Target: thioredoxin-like fold domain-containing protein from Ligilactobacillus (possibly one domain of it), numbered sequentially from the first residue shown: MDKKNNLKLLLGISGLTAVAAMGWEHYRNHYNLDNHLSFAEKSIIFWQRKVYDQKIKFFIRLKAHNWNELLQNRDHFFVYIGTRNNSQCLSFAPRLSYAAQQAGTNVYYLDTTKEATNPILRHLLEDLQVKNPPALLCVDHGRIIRYDFDEKITDFINAHQN

Starting binder, a nanobody numbered the same way: QVQLVESGGGLVQAGGSLRLSCAASGRTSSILIMGWFRQAQGKEREFVATISTSSSDTYYTNSVKGRFTISRDDATNTVYLQMNSLKPEDTAIYYCAAYVPLPGYEFFPFPVELYWGQGTQVTVSS

In silico complex, binder last:
């Protein structure tokens, strides 16, 4: 039996079952998807990005150059920092959007997609000590309180909601 | 559970057309995306075309753009693939697929699992 036929056989029963038990993102991190389920990956990522784009519409867009103005005009706010090009952001932002809507809480969105070519954004991210998206911050009278990803999003929002 | 049944495959001359149908049954309200994959003999299964059940947005693989059209009938939970200008390289088993959120993820729909139909053979003669 040739190499491709053996790989298809191995993916039949156990591959799909393992994905359901482990979650898609964990599965992708532990396997070379070009050899296992690569035939569906492009379609899954495309639709994940479509959901991301829809869900971030519930956030209030924030440009990096307006950060200081926002600090001057608001004593308290939440900000999500992320990009549609990051797989963890694709998973996180829909969950945040749902939690924020349930709590009736506005969340600002600082889009990091153009970080490489936007020095103002890059400097702001350094000041905020955000190296790897996603990040969720509560800014309260100039103090920065960071969401810990071991915590439920709803618990963080409820604990820091003004 | 979701069940998918394909129909419409067959033998057609190059340049011809076929229309595939896929009827979904069971818990169809949980389906986010429906679409078509294909597998030629000796090759890996590949994505062909997908459509959102809520927005009717579509996504096609490059080799079929302009020749294939995916569409959906909401009333019957049926997805169609209109295949025009068929080429011998379109010869494959065509599988219907449904993208369904894992249990507990209904409000933030990824991750998903894929449900498959039995497949229908499309053969394009030169």
């Amino acid at each position: 039996m040739d190499k491709k036929n053996n790989l298809k056989l191995l993916l039949g029963i156990s591959g799909l079952t393992a994905v359901a038990a482990m979650g898609w993102e964990h599965y992708r991190n532990h396997y070379n998807l070009d050899n296992h389920l690569s035939f569906a990956e492009k379609s899954i990522i495309f639709w994940q990005r479509k959901v991301y784009d829809q869900k971030i519409k519930f956030f209030i867009r924030l440009k990096a150059h307006n950060w200081n103005e926002l600090l001057q005009n608001r004593d308290h706010f939440f900000v999500y920092i992320g990009t549609r090009n990051n797989s963890q952001c694709l998973s996180f932002a829909p969950r945040l959007s749902y939690a924020a809507q349930q709590a009736g809480t506005n969340v600002y969105y600082l889009d990091t997609t153009k970080e490489a070519t936007n020095p103002i954004l890059r400097h702001l991210l350094e000041d905020l000590q955000v190296k790897n998206p996603p990040a969720l911050l509560c800014v309260d009278h100039g103090r920065i309180i960071r969401y810990d990803f071991d915590e439920k999003i709803t618990d963080f929002i409820n604990a820091h909601q003004n | 559970q979701v069940q998918l049944v394909e129909s419409g495959g067959g033998l057609v001359q190059a340049g011809g057309s076929l229309r595939l149908s896929c009827a979904a049954s069971g818990r169809t309200s949980s389906i986010l995306i429906m679409g078509w994959f294909r597998q030629a003999q000796g090759k890996e299964r590949e994505f062909v075309a997908t459509i959102s059940t809520s927005s009717s947005d579509t996504y096609y693989t490059n080799s079929v753009k302009g020749r294939f059209t995916i569409s959906r009938d909401d009333a019957t939970n049926t997805v169609y693939l209109q295949m025009n200008s068929l080429k011998p390289e379109d010869t494959a088993i065509y599988y219907c697929a449904a993208y369904v959120p894992l249990p507990g993820y209904e409000f933030f729909p990824f991750p998903v699992e894929l449900y498959w139909g039995q497949g229908t053979q499309v053969t394009v003669s030169s």

Every structure and every outcome below is a model's computed prediction of binding; nothing here is measured.

## Candidate 1: phenylalanine 108 to methionine

When you put phenylalanine 108 to methionine into the binder, predicted affinity for the target falls, and by a lot. Phe108 sits in CDR3, where its ring rests against Pro94 and Arg95 of the target. With methionine there, the model can't settle on a placement for the binder, so there are no new contacts to read. Methionine is also greasy and fairly long, so my inference is that the aromatic ring itself matters beside that proline and arginine. The starting design remains the running best.

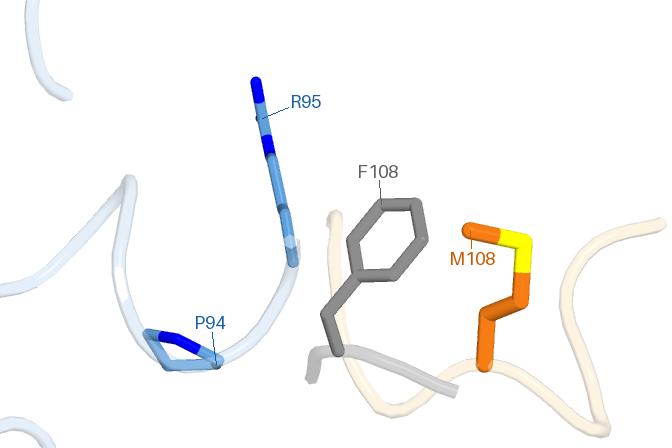
Phenylalanine 108 to methionine, laid onto the earlier design's pose, with target Pro94 and Arg95; the old side chain is gray, the new one orange and the target's residues blue. In every panel, a dashed line is a polar contact in that particular model; the text counts only contacts that most of the models share.

## Candidate 2: glutamate 113 to aspartate

The way I see it, glutamate 113 to aspartate is a heavy loss for predicted binding. This is a small change late in CDR3: the negative charge stays and the side chain gets shorter by one carbon. In the running best, Glu113 has no steady contact with the target, and the aspartate version gives no placement the model trusts. The contacts therefore don't explain the drop. The starting design stays in place.

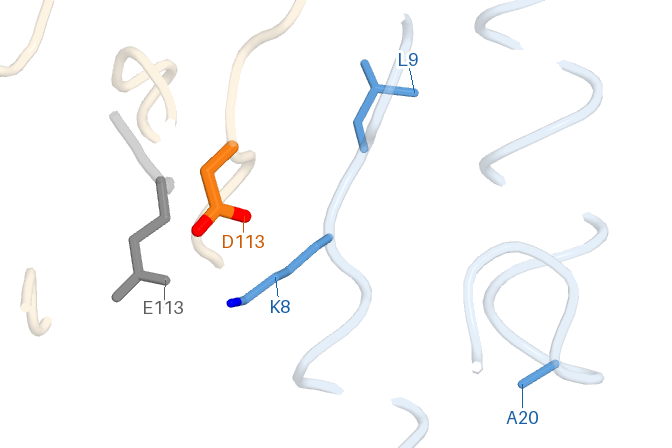
Glutamate 113 to aspartate, with target Lys8, Leu9 and Ala20.

## Candidate 3: tyrosine 99 to glycine

Binding of this binder to the target, given tyrosine 99 to glycine, drops sharply in the prediction. Tyr99 is at the start of CDR3. Before the mutation it hydrogen-bonds to the target's Ser43 and lies against Ile44, so it serves a polar neighbor and a greasy one at once. Glycine has no side chain to do either job, and the model loses its grip on the pose. Losing both contacts is a likely reason, though glycine also loosens the loop, and this candidate can't separate the two. The starting design is still the running best.

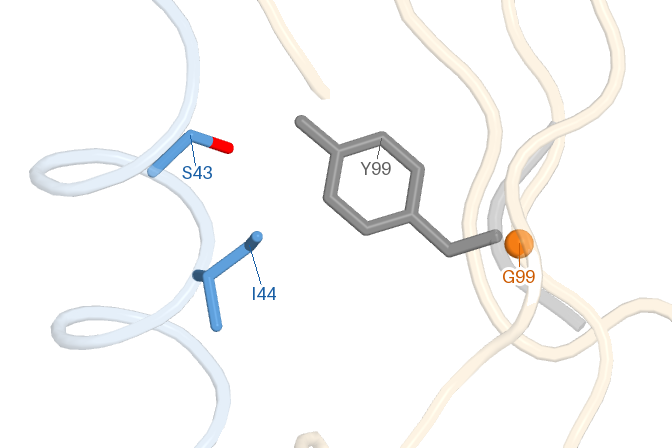
Tyrosine 99 to glycine, laid onto the earlier design's pose, with target Ser43 and Ile44.

## Candidate 4: isoleucine 33 to leucine

When you put isoleucine 33 to leucine into the binder, affinity for the target is predicted to fall a long way. Ile33, in CDR1, presses on the target's Trp47. Leucine has the same atoms in a different branching pattern, so size and greasiness hardly change, yet the model no longer finds a dependable placement. The contact list offers no clear reason. At most, it hints that the shape of the side chain against Trp47 matters. Isoleucine stays, and so does the starting design.

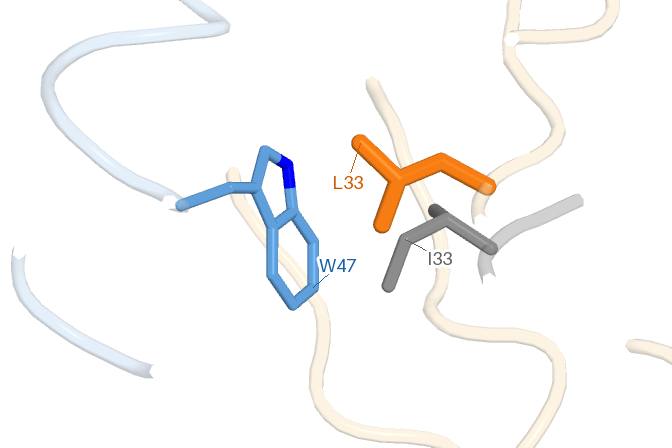
Isoleucine 33 to leucine, with target Trp47.

## Candidate 5: phenylalanine 107 to aspartate

The way I see it, phenylalanine 107 to aspartate is a plain gain for predicted binding. Phe107, in CDR3, begins as a large aromatic side chain lying against the target's Tyr98. Aspartate is smaller and charged. It still touches Tyr98 and adds a hydrogen bond to it, while the whole pose shifts. A tyrosine offers both a ring and a polar hydroxyl, so a polar partner plausibly suits it, though the shift may contribute too. This candidate becomes the running best, and Asp107 is carried forward.

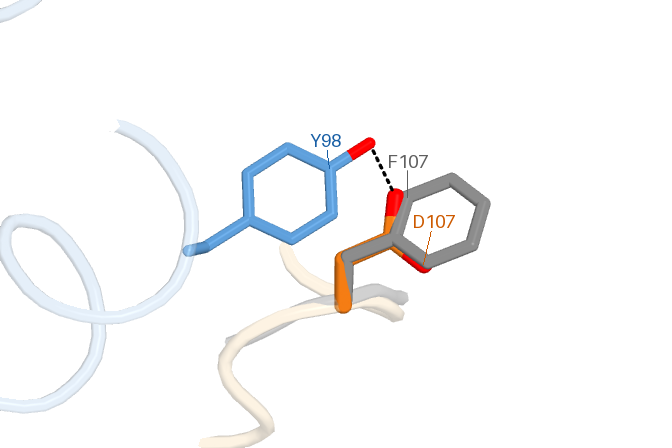
Phenylalanine 107 to aspartate, with the old binder laid onto the new pose and target Tyr98 drawn.

## Candidate 6: threonine 58 to phenylalanine

Binding of this binder to the target, given threonine 58 to phenylalanine, stays about level in the prediction. Thr58 is in CDR2 and only grazes the target's Phe46 and Trp47. The much larger phenylalanine does no more than that. Around it, the pose shifts: Thr50 picks up a hydrogen bond to Ser43 and Asp57 now rests against Lys50, but Tyr59 loses its contact with Trp47. These gains and losses may roughly cancel. The mutation is not kept, and the design with Asp107 remains the running best.

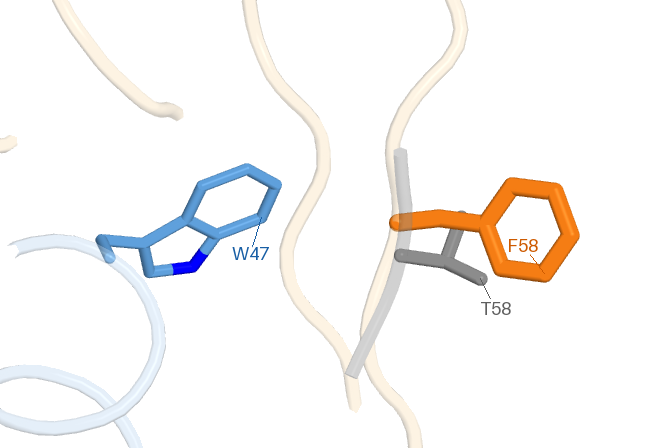
Threonine 58 to phenylalanine, with target Trp47.

## Candidate 7: aspartate 107 to threonine

When you put aspartate 107 to threonine into the binder, affinity for the target falls steeply, as the model has it. Asp107 hydrogen-bonds to the target's Tyr98 and touches it. Threonine can also form hydrogen bonds, but it has no charge, and the model can't place the binder with any certainty. Polarity alone seems not to be enough here. Asp107 stays in the running best.

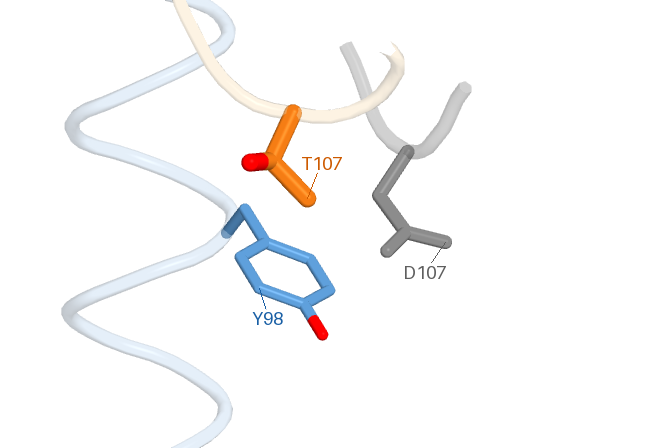
Aspartate 107 to threonine, laid onto the earlier design's pose, with target Tyr98.

## Candidate 8: phenylalanine 108 to serine

The way I see it, phenylalanine 108 to serine is a severe loss for predicted binding. In the running best, Phe108 touches Tyr98 as well as Pro94 and Arg95 of the target, one more neighbor than it had at the start. Serine is small and polar, with no ring to cover that surface, and no trustworthy pose comes back. Methionine did equally badly here in the starting design, which fits the idea that this spot needs an aromatic ring. Phe108 stays.

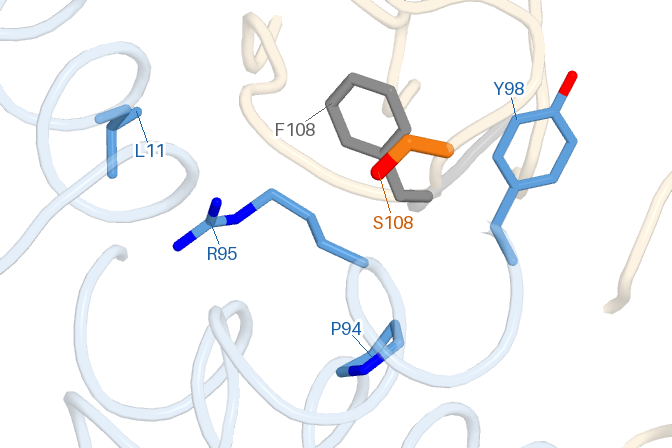
Phenylalanine 108 to serine, with target Leu11, Pro94, Arg95 and Tyr98.

## Candidate 9: tyrosine 59 to proline

Binding of this binder to the target, given tyrosine 59 to proline, is predicted to drop far below the running best. Tyr59, in CDR2, spreads over the target's Ser43, Phe46 and Trp47. Proline takes away the large ring and also stiffens the backbone, and the model is left without a reliable placement. Either effect could be to blame. The running best keeps Tyr59.

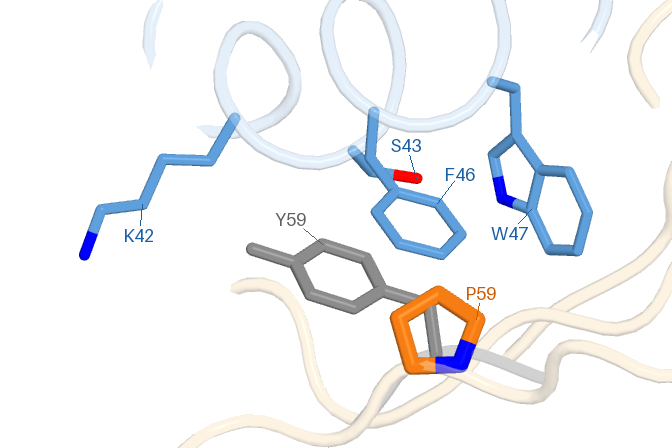
Tyrosine 59 to proline, laid onto the earlier design's pose, with target Lys42, Ser43, Phe46 and Trp47.

## Candidate 10: aspartate 107 to serine

When you put aspartate 107 to serine into the binder, predicted affinity for the target falls heavily. The residue being replaced is again the one that hydrogen-bonds to the target's Tyr98 and rests on it. Serine is polar but uncharged, and smaller than aspartate. As with threonine, the pose becomes uncertain. Two hydroxyl side chains have now failed to stand in for the aspartate, which suggests that its negative charge helps. Asp107 remains.

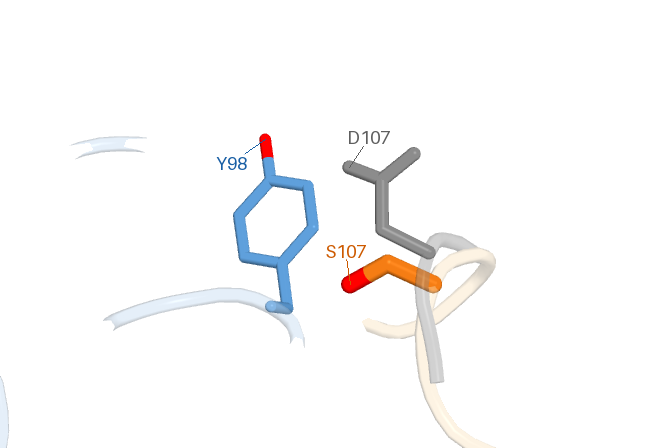
Aspartate 107 to serine, laid onto the earlier design's pose, with target Tyr98.

## Candidate 11: phenylalanine 110 to glycine

The way I see it, phenylalanine 110 to glycine is a large loss for predicted binding. Phe110, in CDR3, has one of the broadest contacts in the interface, touching the target's Ile44, Trp47, Gln48 and Val51. Glycine removes the whole side chain, and the model can't hold a pose. The lost greasy surface is the likely reason, with added loop flexibility as a possible second one. Phe110 stays in the running best.

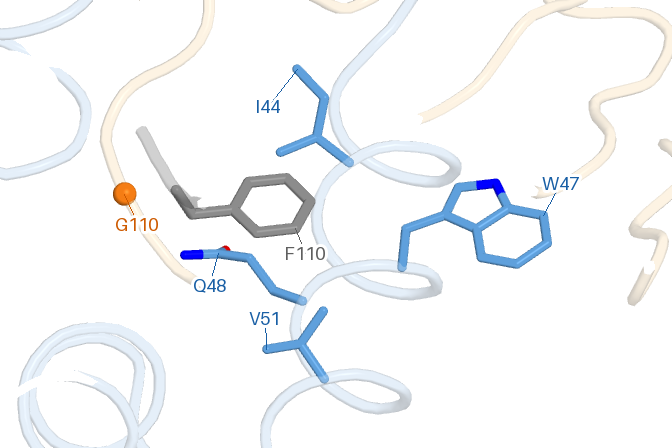
Phenylalanine 110 to glycine, laid onto the earlier design's pose, with target Ile44, Trp47, Gln48 and Val51.

## Candidate 12: isoleucine 51 to valine

Binding of this binder to the target, given isoleucine 51 to valine, rises plainly in the prediction. Ile51 is in CDR2 and has only a light touch on the target's Trp47. Valine, one carbon smaller and just as greasy, touches it no more firmly. The pose shifts, but no listed contact is gained or lost, so the contacts don't account for the improvement. This candidate is the new running best, carrying Val51 along with Asp107.

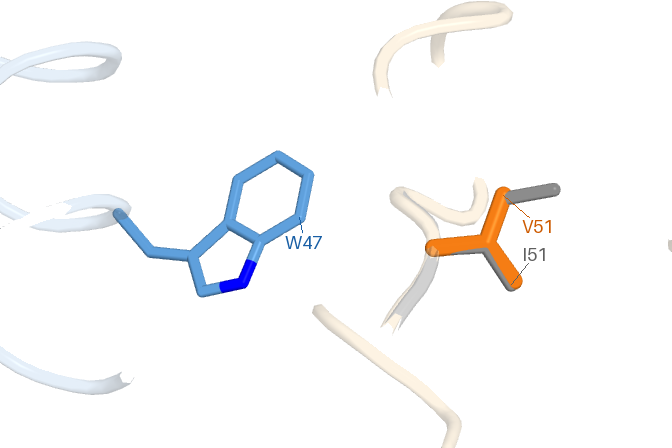
Isoleucine 51 to valine, with the old binder laid onto the new pose and target Trp47 drawn.

## Candidate 13: aspartate 57 to tyrosine

When you put aspartate 57 to tyrosine into the binder, affinity for the target is expected to fall dramatically. Asp57, in CDR2, forms a salt bridge with the target's Lys50 and also lies against Trp47. Tyrosine could in principle suit the tryptophan, but it has no negative charge to offer the lysine, and the model finds no firm placement. Losing the salt bridge is the simplest explanation. Asp57 stays.

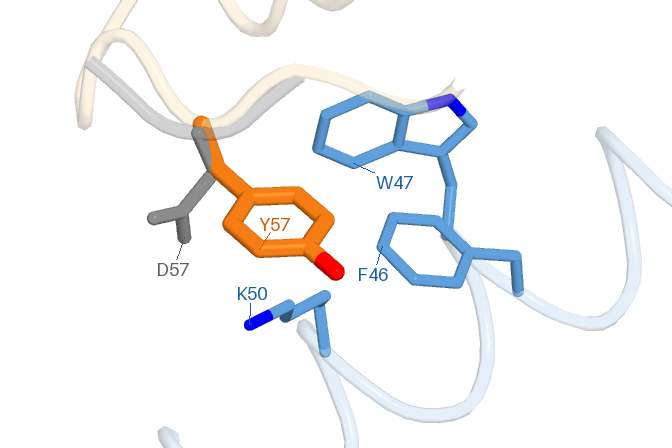
Aspartate 57 to tyrosine, laid onto the earlier design's pose, with target Phe46, Trp47 and Lys50.

## Candidate 14: leucine 114 to isoleucine

The way I see it, leucine 114 to isoleucine is a clear gain for predicted binding. Leu114, near the end of CDR3, lightly touches the target's Leu37 and Ala40. Isoleucine, equally greasy but branched differently, keeps those touches and adds a faint one to Lys4. The pose shifts, and over in CDR2 Thr50 gains a hydrogen bond to Ser43. That bond may help, though the cause isn't certain. The running best now carries Asp107, Val51 and Ile114.

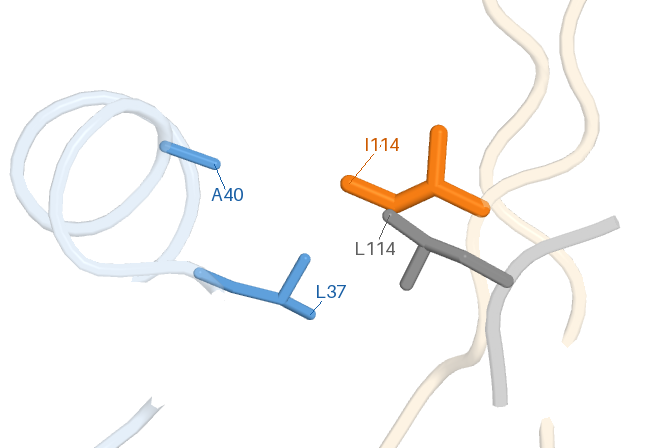
Leucine 114 to isoleucine, with target Leu37 and Ala40.

## Candidate 15: threonine 58 to phenylalanine, in the newer background

Binding of this binder to the target, given threonine 58 to phenylalanine, again stays roughly level in the prediction. The side chain still only skims the target's Phe46 and Trp47, and Tyr59 once more loses its contact with Trp47. The added ring finds no solid contact of its own. Thr58 is kept, and the running best is unchanged.

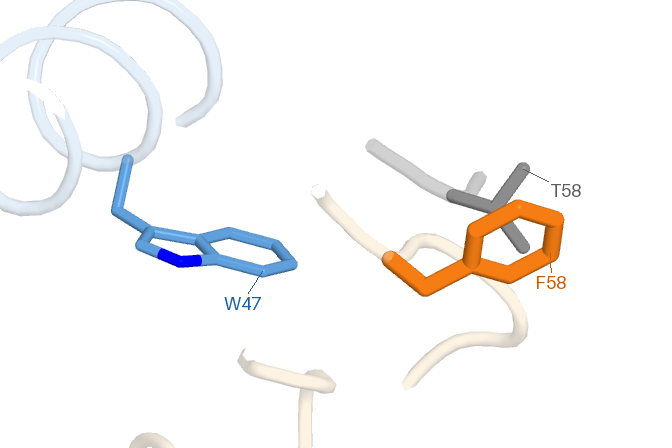
Threonine 58 to phenylalanine in the newer background, with target Trp47.

## The final design

The best design overall is the one from candidate 14, with phenylalanine 107 to aspartate, isoleucine 51 to valine and leucine 114 to isoleucine. It is predicted to bind far better than the start, and the model places it with confidence: QVQLVESGGGLVQAGGSLRLSCAASGRTSSILIMGWFRQAQGKEREFVATVSTSSSDTYYTNSVKGRFTISRDDATNTVYLQMNSLKPEDTAIYYCAAYVPLPGYEDFPFPVEIYWGQGTQVTVSS

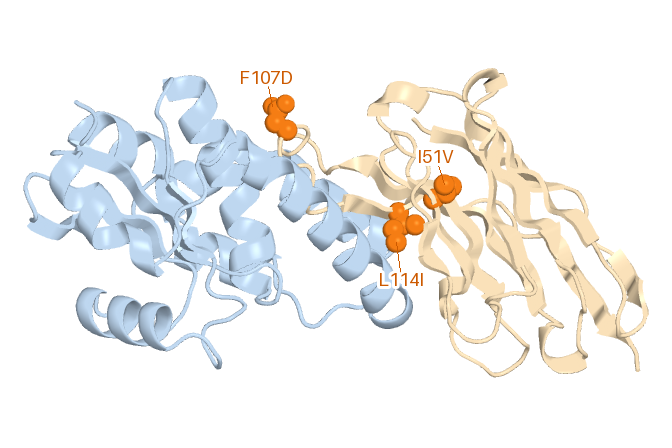
The whole final complex, with the target pale blue, the binder pale orange and the side chains that differ from the start shown as orange spheres.

## What this target wants from a binder

The predictions favor a binder built around the target's Trp47. Ile33, Thr50, Ser52, Asp57, Tyr59 and Phe110 all touch it in the final model. Keep isoleucine at 33, since even leucine is predicted to fail, and large aromatics at 59 and 110, where proline and glycine do badly.

Position 108 calls for an aromatic ring against Pro94, Arg95 and Tyr98; neither methionine nor serine replaces it. Position 99 favors tyrosine, which hydrogen-bonds to Ser43. Position 57 favors a negative charge facing Lys50.

At 107, aspartate is best, phenylalanine is workable, and threonine and serine are poor. In the final model Asp107 still touches Tyr98, while its backbone hydrogen-bonds to Lys55. Glutamate at 113 is worth keeping too: it ends up against Lys8, though why aspartate fails there remains unclear.

Small greasy swaps at the edge, valine at 51 and isoleucine at 114, are predicted to help, for reasons the contacts only partly show. Bulk at 58 brings nothing. What to avoid, then, is stripping away aromatic rings, removing the charge at 57 or 107, or putting glycine or proline in the contacting loops.